Engineer: The target is a glycoside hydrolase family 13 domain protein from Verrucomicrobiota, possibly one domain of it. Target sequence: MAKQTEIPKKQAFRFTDPSAQSVQLVGDFTEWQKQAIPMHKGTGGVWTASVDLKPGMHHYLFIVDGEWCDDPECTLRVPNAYGGQNMVRKVV
The starting binder is an antibody Fv, a heavy and a light variable domain. Starting sequences: VH: EVKLVESGPELKKPGETVKISCKASGFSFTDTLLNWVKQAPGKGLKWMGWINLNRRRPTYADDFKGRFAFSLETSASTAYLQINNLKNEDTATYFCARGYGVEMVAEYWGQGTTLTVSS VL: DIVMTQAPATLSVTPGDRVSLSCRASQSVSKDLYWYQQKSHESPRLLLKYADELESGIPSRFSGSGSGSDFTLTINSVEPEDVGMYYCQNGFFRRGTFGGGTKLEIK

Predicted starting complex, target first:
């Protein structure tokens, strides 16, 4: 059987905040802040970004106007070393 | 050009209050944090916390919760550090510092404000 | 809080020496580690961000390495103007703790 685990798949992320002036996606796949991905503000204050991710579990958060924030729409979460939680995106 | 200019030296007595200013020019307010850093004479740098310039929300390091307050006067592009009930141990140089964008890194530093607290 | 430990406390060198300064974090900070230089009576100056990215205008003799909890600042060939204090700072997860500093001096 052919091995398919290394093929990245496009993943959409969104965060709704009409009052925010910047939102960035950060995660293990961005080396957190080092390669943070700027999100684009759309209609209704819905911020979006698309990222190609390999199959597996990816930890992430948002940075909203400089402050680290949970994804309120993410239900899969794990404790982190700093007293909070990381969001988890499962890519299949 | 990005520039941070702090208020001049202060000489105070214990129990008094001081308010140090940091005037910013040449930068965007859209997604940045402004840090305050203490350096006692002959000592290293100690991070005091930051204020979010968009949200106007301060965050204090554990050792600086209490007598210390960060605030903004947005119309004047000025941040303030207020220290109440001054103690001799508050004698130090106080820096304001910021990065570009959302980064914690301090790319731009004020010249420092020297505070002397003595009887 | 994350503790940042720098070693050695003082480093006495001869111009032209290759030197390495150590910074250790008590918990992983990924690559969110910054290096600053502070010369006598001056404000700190940013040298490196994200452990290994050289800041614009900083001489190429400065370099950084490390990830997680162990980091190194290297000066490939020390010049007399490099005398001063060197600080590392954690930037991970809004915890801006500085290390205690390393003093670099010419013997």
Where on the target does it sit?

Analyst: The modelled site is built from four stretches: Asp17 to Gln24, Glu31 to Lys34, Leu61 to Trp68, and Asn80 to Asn86. It mixes acids (Asp17, Glu31, Asp65, Glu67), one base (Lys34) and aromatics (Trp32, Trp68, Tyr82). Binder residues carry the prefix H: or L: and are numbered straight along each chain; residues without a prefix belong to the target. The structures are predicted, and every verdict on binding is computed from them, not measured.

Engineer: The first variant has two changes, lysine in place of L:Ser30 in CDR-L1 and serine in place of L:Tyr50 in CDR-L2. Should we expect the binder to improve?

Analyst: No, a decline is predicted, so the starting design stays the parent. Neither the parent nor the variant settles into a trustworthy pose, so no contacts can explain the result, and the two changes can't be told apart.

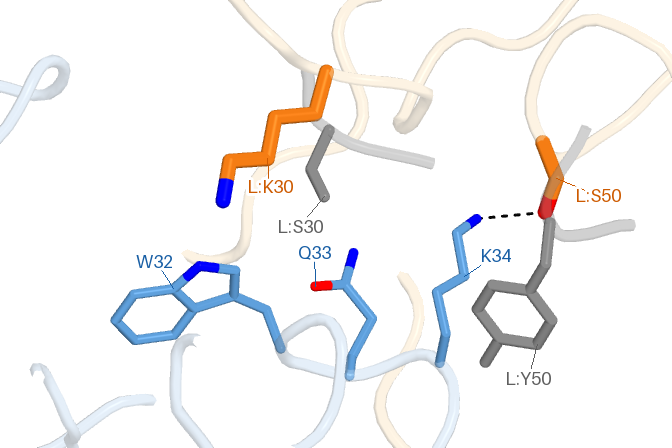
Serine in place of L:Tyr50 and lysine in place of L:Ser30, near target residues Trp32, Gln33 and Lys34; old side chains are gray, new ones orange and target residues blue. Dashes in these pictures mark polar contacts in a single prediction; a bond that most other predictions lack is treated as absent in the text.

Engineer: Next, glycine in place of L:Arg94 in CDR-L3. Is it correct to say this variant outperforms the parent?

Analyst: Correct; it is predicted to bind better, and L:Gly94 is carried forward. The pose is now readable, with L:Gly94 only grazing Trp68. Since the parent had no reliable pose, what L:Arg94 was doing is unknown. Perhaps a long, charged side chain is simply a poor fit beside the aromatic Trp68.

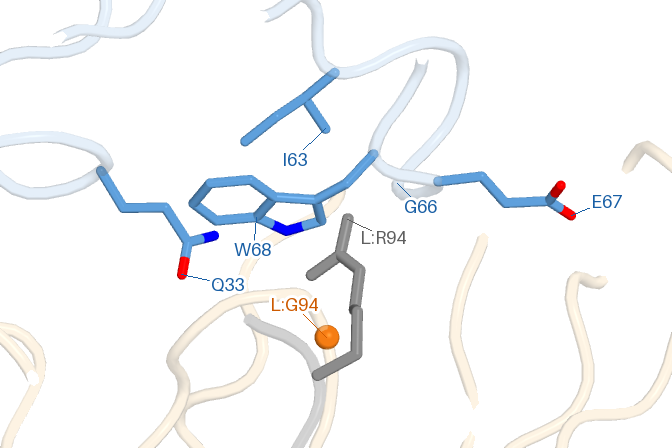
Glycine in place of L:Arg94, with target residues Gln33, Ile63, Gly66, Glu67 and Trp68.

Engineer: Now tyrosine in place of H:Asn54 in CDR-H2. How does it fare against the parent?

Analyst: Better, by prediction, and H:Tyr54 joins the parent. H:Asn54 hydrogen-bonds to Gln21 and Asp65 and packs against Gln21. H:Tyr54 instead hydrogen-bonds to the backbone of Ser19 and packs against both Gln21 and Asp65. Two contacts disappear elsewhere, H:Leu33 with Gly66 and L:Gln27 with Ala81. The likely gain is the larger aromatic surface, which covers more of the target while keeping a polar group.

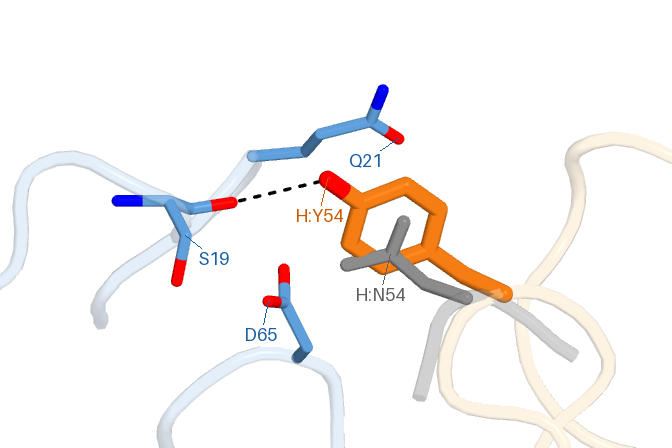
Tyrosine in place of H:Asn54, with target residues Ser19, Gln21 and Asp65.

Engineer: Two changes in CDR-H2: glycine in place of H:Arg55 and lysine in place of H:Arg57. What is the impact on binding strength?

Analyst: Predicted binding strength drops sharply, and the parent is unchanged. In the parent, H:Arg55 forms salt bridges with Asp17 and Asp65, and H:Arg57 forms one with Glu67. The variant has no dependable pose. Glycine can't replace the charge at 55, which probably matters; lysine keeps the charge at 57, but its share of the loss can't be separated.

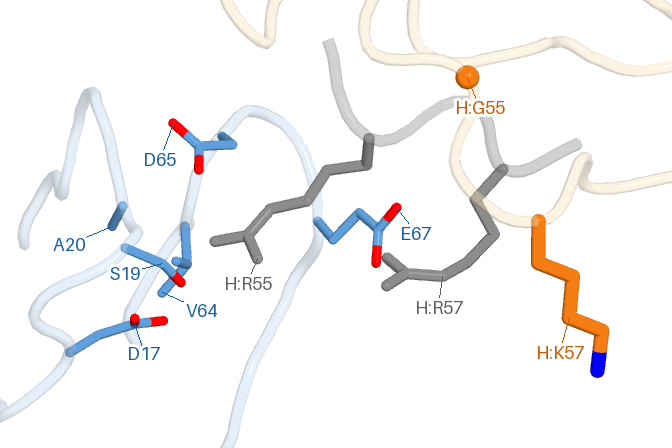
Glycine in place of H:Arg55 and lysine in place of H:Arg57, laid onto the earlier design's pose, with target residues including Asp17, Asp65 and Glu67.

Engineer: Good or bad for binding: asparagine in place of H:Val102 in CDR-H3, together with aspartate in place of L:Tyr50?

Analyst: Bad, and by a wide margin in the predictions; the parent stands. H:Val102 packs on Asp65 and Gly66. L:Tyr50 packs on Gln33 and Lys34, and its backbone hydrogen-bonds to Lys34. The variant loses its reliable pose. Aspartate could in principle attract Lys34, but it is much smaller than tyrosine and has no aromatic ring, which may be the cost. The pair leaves the blame unassigned.

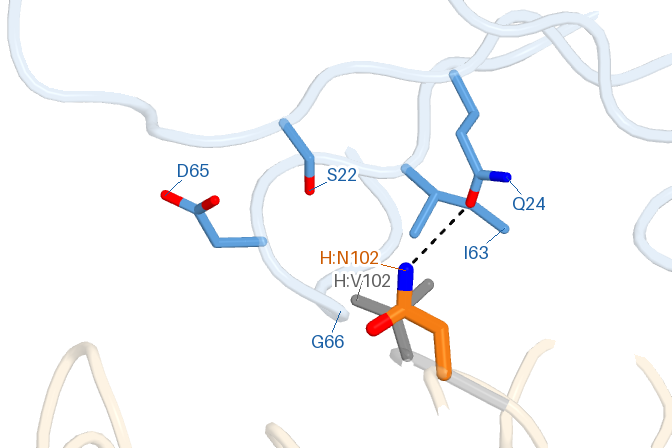
Asparagine in place of H:Val102, with target residues Ser22, Gln24, Ile63, Asp65 and Gly66.

Engineer: If we put tyrosine in place of L:Lys31 in CDR-L1, should we expect improvement?

Analyst: No, a decline is expected, and L:Lys31 stays. The lysine packs on Glu31 and Lys34 and makes a salt bridge with Glu31, though it also sits near the like-charged Lys34. Tyrosine keeps the packing but not the charge, so the lost salt bridge is a plausible cause. L:Tyr50 and L:Glu53 also lose their polar contacts with Lys34.

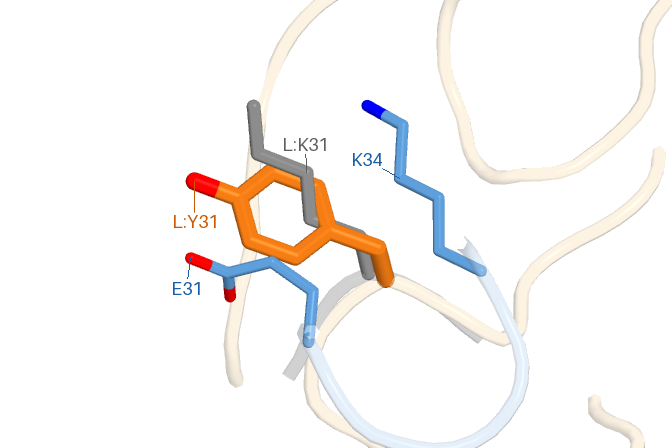
Tyrosine in place of L:Lys31, with target residues Glu31 and Lys34.

Engineer: Then lysine in place of H:Trp50 in CDR-H2, with glutamine in place of L:Glu53 in CDR-L2. Does that variant outperform the parent?

Analyst: It doesn't; it is predicted to underperform, and the parent holds. H:Trp50 packs on Glu67, whereas H:Lys50 hydrogen-bonds to the backbone of Gly66. L:Gln53 still packs on Lys34 but, being uncharged, can't keep the salt bridge L:Glu53 makes there. H:Asn52 and H:Arg57 also let go of Glu67. Which change costs more is unresolved.

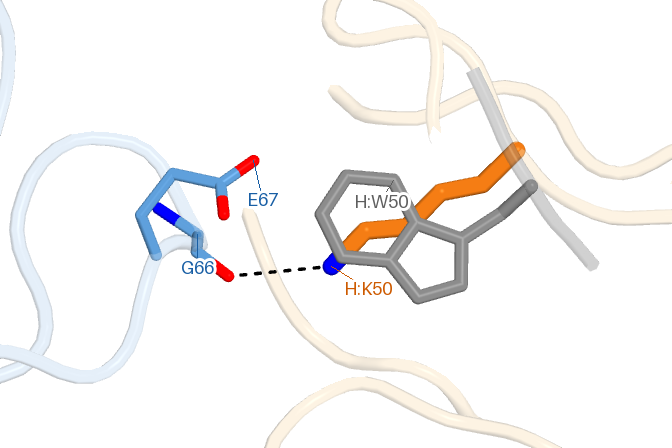
Lysine in place of H:Trp50, with target residues Gly66 and Glu67.

Engineer: How does the variant with serine in place of H:Asp31 in CDR-H1 and threonine in place of H:Val102 compare?

Analyst: About equal, by prediction, so neither change is adopted. H:Asp31 has no lasting target contact; H:Ser31 packs on Gln21 and hydrogen-bonds to it through its backbone. H:Thr102 keeps the packing on Asp65 and Gly66 and adds a hydrogen bond to Gln24. H:Arg55 gains one to Ser19. More contacts, then, but no predicted benefit, and the contacts don't say why.

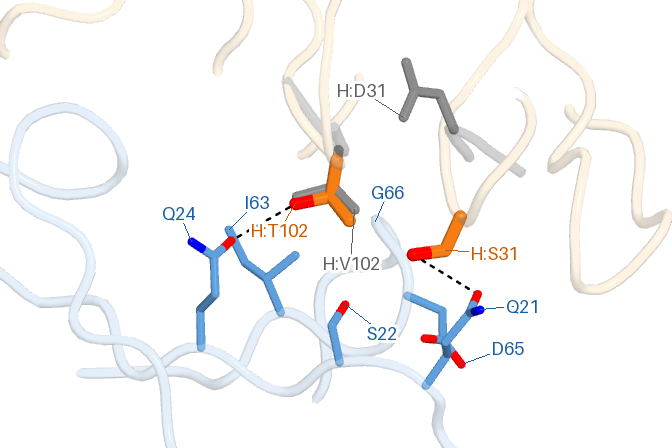
Threonine in place of H:Val102 and serine in place of H:Asp31, with target residues including Gln21, Gln24, Asp65 and Gly66.

Engineer: And threonine in place of H:Val102 alone? What does it do to binding strength?

Analyst: Essentially nothing, in the predictions; the parent keeps H:Val102. Threonine packs on Asp65 and Gly66 just as valine does, which fits the two being similar in size. H:Arg55 again gains a hydrogen bond to Ser19, and L:Gln27 packs on Ala81.

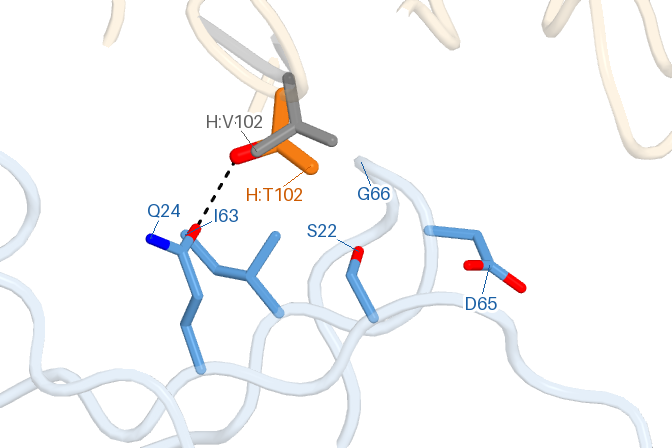
Threonine in place of H:Val102, with target residues Ser22, Gln24, Ile63, Asp65 and Gly66.

Engineer: Good or bad: serine in place of L:Tyr50, this time by itself?

Analyst: Bad, with a large predicted loss, and L:Tyr50 remains. This isolates the position. The tyrosine's packing on Gln33 and Lys34 and its backbone hydrogen bond to Lys34 have no counterpart in the variant, which lacks a trustworthy pose. Serine is probably too small to cover that surface.

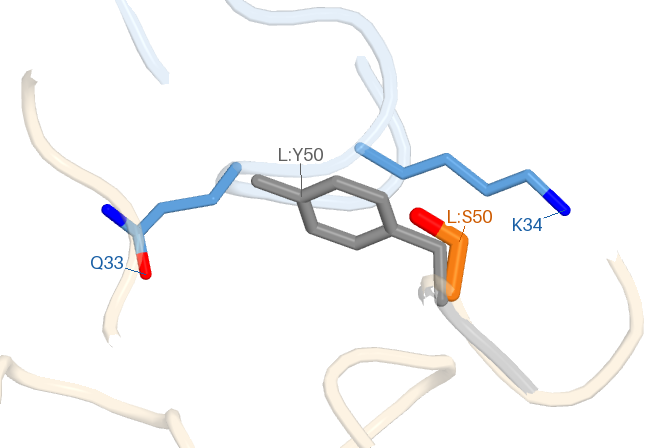
Serine in place of L:Tyr50, laid onto the earlier design's pose, with target residues Gln33 and Lys34.

Engineer: Phenylalanine in place of H:Gly101 in CDR-H3, plus asparagine in place of L:Gly91 in CDR-L3. Should we expect improvement?

Analyst: Yes, improvement is predicted, and both changes enter the parent. H:Gly101 has no stable target contact; H:Phe101 packs on Asp65 and Gly66, taking over from H:Val102, which moves to Gln24. H:Met104 now packs on Trp68, and H:Tyr54 adds a hydrogen bond to Gln21. L:Asn91 makes only marginal contact with Gln33 and Trp68. The new aromatic surface looks the likelier source of the gain, but the changes were not separated.

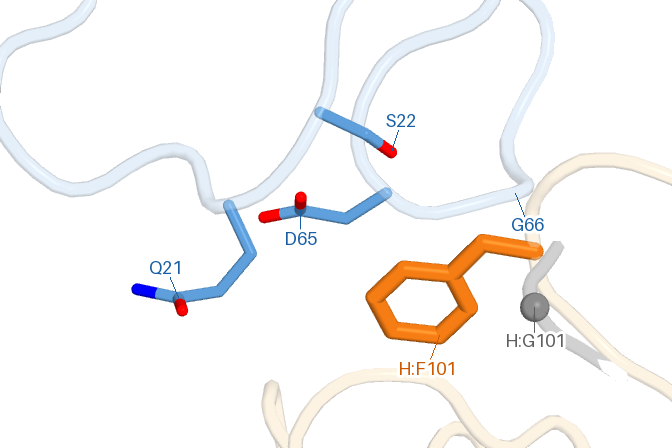
Phenylalanine in place of H:Gly101, with the old binder laid onto the new pose and target residues Gln21, Ser22, Asp65 and Gly66.

Engineer: Does lysine in place of H:Leu33 in CDR-H1 outperform this new parent?

Analyst: No; it is predicted to do worse, and H:Leu33 stays. Lysine still packs on Gly66 and even hydrogen-bonds to its backbone. But contacts vanish elsewhere: H:Met104 with Trp68, L:Glu53 with Lys34, and L:Phe93 with Trp32. The local contacts don't explain the decline; those distant losses may contribute.

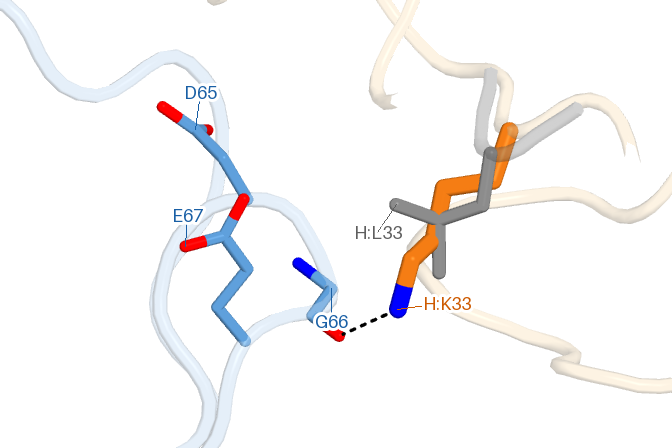
Lysine in place of H:Leu33, with target residues Asp65, Gly66 and Glu67.

Engineer: How does phenylalanine in place of H:Arg55, combined with aspartate in place of L:Phe92 in CDR-L3, fare?

Analyst: Much worse, by prediction; the parent is retained. H:Arg55 pairs with Asp17 and Asp65, and L:Phe92 packs on Trp32 and Tyr82. The variant gives no reliable pose. Phenylalanine has no charge to offer the two acids, and aspartate has no ring to offer the two aromatics. Either could be responsible.

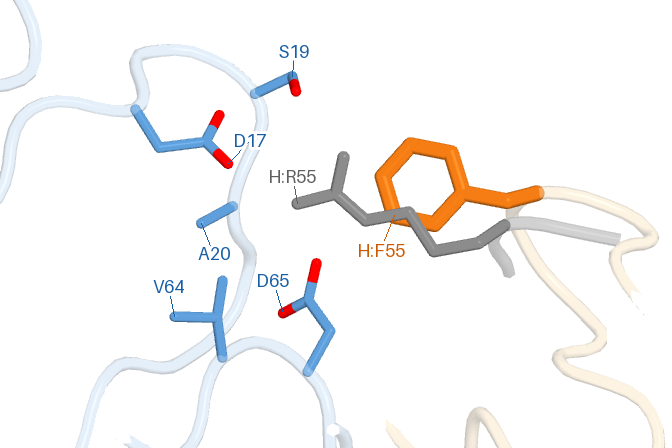
Phenylalanine in place of H:Arg55, laid onto the earlier design's pose, with target residues Asp17, Ser19, Ala20, Val64 and Asp65.

Engineer: What is the impact of methionine in place of H:Gly99 in CDR-H3 with tyrosine in place of L:Lys31?

Analyst: Predicted binding strength is about unchanged, and neither change is kept. Residue H:99 has no steady target contact either way. L:Tyr31 packs on Glu31 and Lys34 as the lysine does. In this parent L:Lys31 no longer has its salt bridge with Glu31, so tyrosine may have less to lose than before, though an effect of H:Met99 can't be excluded.

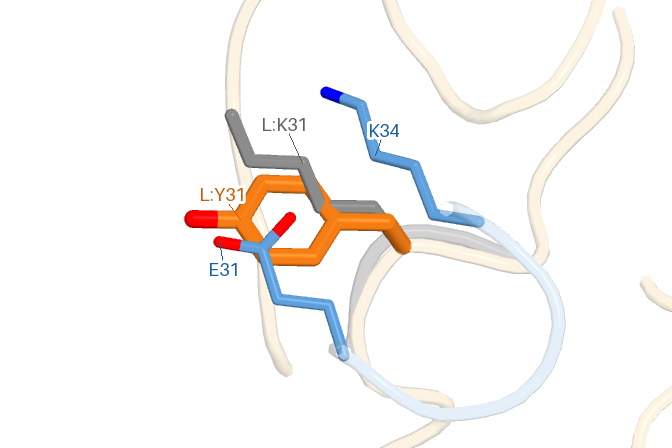
Tyrosine in place of L:Lys31, with target residues Glu31 and Lys34.

Engineer: Good or bad: glycine in place of H:Arg57 with tyrosine in place of L:Phe93 in CDR-L3?

Analyst: Bad, according to the predictions, so both originals stay. H:Gly57 can't form the salt bridge H:Arg57 has with Glu67. L:Tyr93 still packs on Leu61, Trp68 and Tyr82 but loses Trp32 and Asn80. H:Tyr54 also drops its hydrogen bonds to Ser19 and Gln21. The missing charge is a reasonable suspect, not a proven one.

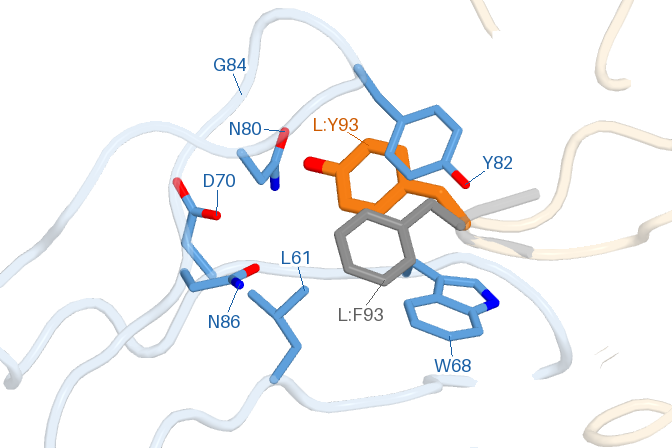
Tyrosine in place of L:Phe93, with target residues including Leu61, Trp68, Asn80 and Tyr82.

Engineer: Should phenylalanine in place of L:Gly94 improve the binder?

Analyst: No, a decline is expected, and glycine stays. L:Phe94 does pack on Trp68, where glycine barely reaches, but L:Phe93 loses Trp32. Bulk at 94 may disturb its neighbor, which would also suit the earlier gain from removing arginine.

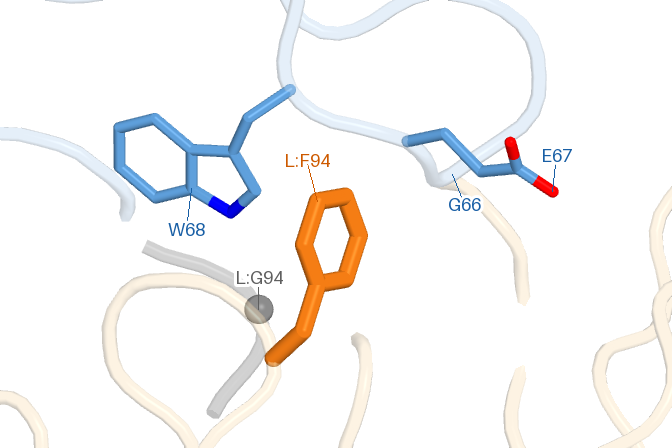
Phenylalanine in place of L:Gly94, with target residues Gly66, Glu67 and Trp68.

Engineer: Does glutamine in place of H:Gly99, together with threonine in place of H:Val102, outperform the parent?

Analyst: It does, by prediction, and both changes are adopted. H:Gln99 has no steady target contact, and H:Thr102 packs on Gln24 as valine did. H:Phe101 adds Gln21 and H:Met104 adds Gln33, while H:Arg55 stops packing on Asp65. Threonine alone was neutral in an earlier parent, but that doesn't settle which change helps here. The contacts offer no clear reason.

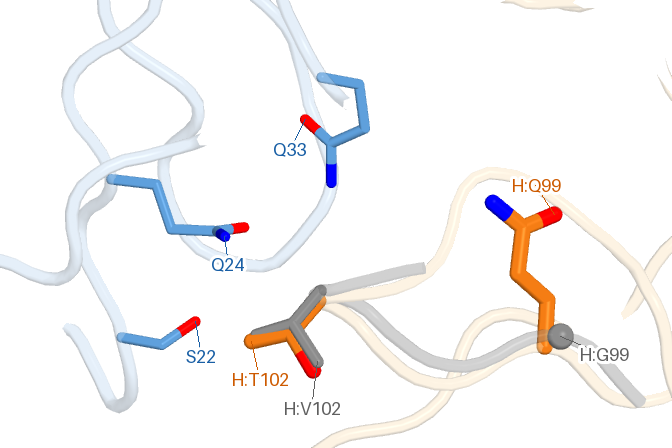
Threonine in place of H:Val102 and glutamine in place of H:Gly99, with target residues Ser22, Gln24 and Gln33.

Engineer: Which design is best overall, and what does it teach?

Analyst: This last variant, predicted to bind far better than the start. It carries H:Tyr54, H:Gln99, H:Phe101, H:Thr102, L:Asn91 and L:Gly94. Final sequences: VH: EVKLVESGPELKKPGETVKISCKASGFSFTDTLLNWVKQAPGKGLKWMGWINLYRRRPTYADDFKGRFAFSLETSASTAYLQINNLKNEDTATYFCARQYFTEMVAEYWGQGTTLTVSS VL: DIVMTQAPATLSVTPGDRVSLSCRASQSVSKDLYWYQQKSHESPRLLLKYADELESGIPSRFSGSGSGSDFTLTINSVEPEDVGMYYCQNNFFGRGTFGGGTKLEIK

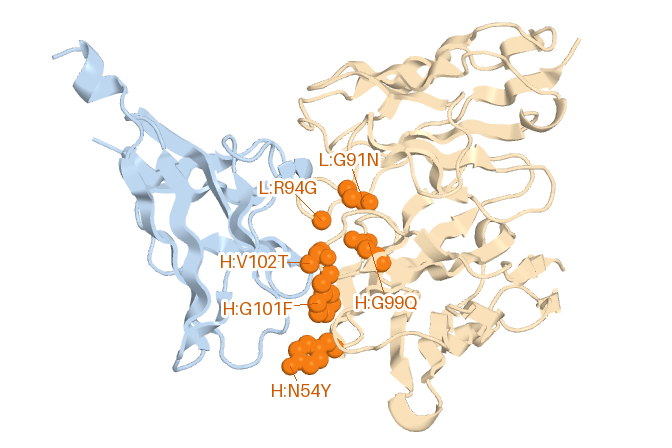
The whole final complex, with the target in pale blue, the binder in pale orange and the side chains that differ from the start as orange spheres.

Engineer: So what does this target want from a binder?

Analyst: The predictions favor positive charge facing the acids: arginine at H:55 for Asp17 and Asp65, and at H:57 for Glu67. Every variant that altered either fell, though always alongside another change. Around Lys34 they favor tyrosine at L:50, the best-supported lesson, since serine alone there was costly. An acid at L:53 also seems useful, though it was tested only in a pair.

Aromatic surface suits H:54, and probably H:101, over Gln21, Asp65 and Gly66. Phenylalanines at L:92 and L:93 suit Trp32, Trp68 and Tyr82; each was altered only in a pair, but all three variants in which L:Phe93's contact with Trp32 disappeared were predicted to be worse. H:33 favors leucine over lysine, and L:94 favors glycine over arginine or phenylalanine. H:102 tolerates valine or threonine.

What to avoid, then, is stripping charge from the arginines, shrinking L:Tyr50, or adding bulk at L:94. An extra local contact is no guarantee either: several variants gained one and were still not predicted to improve.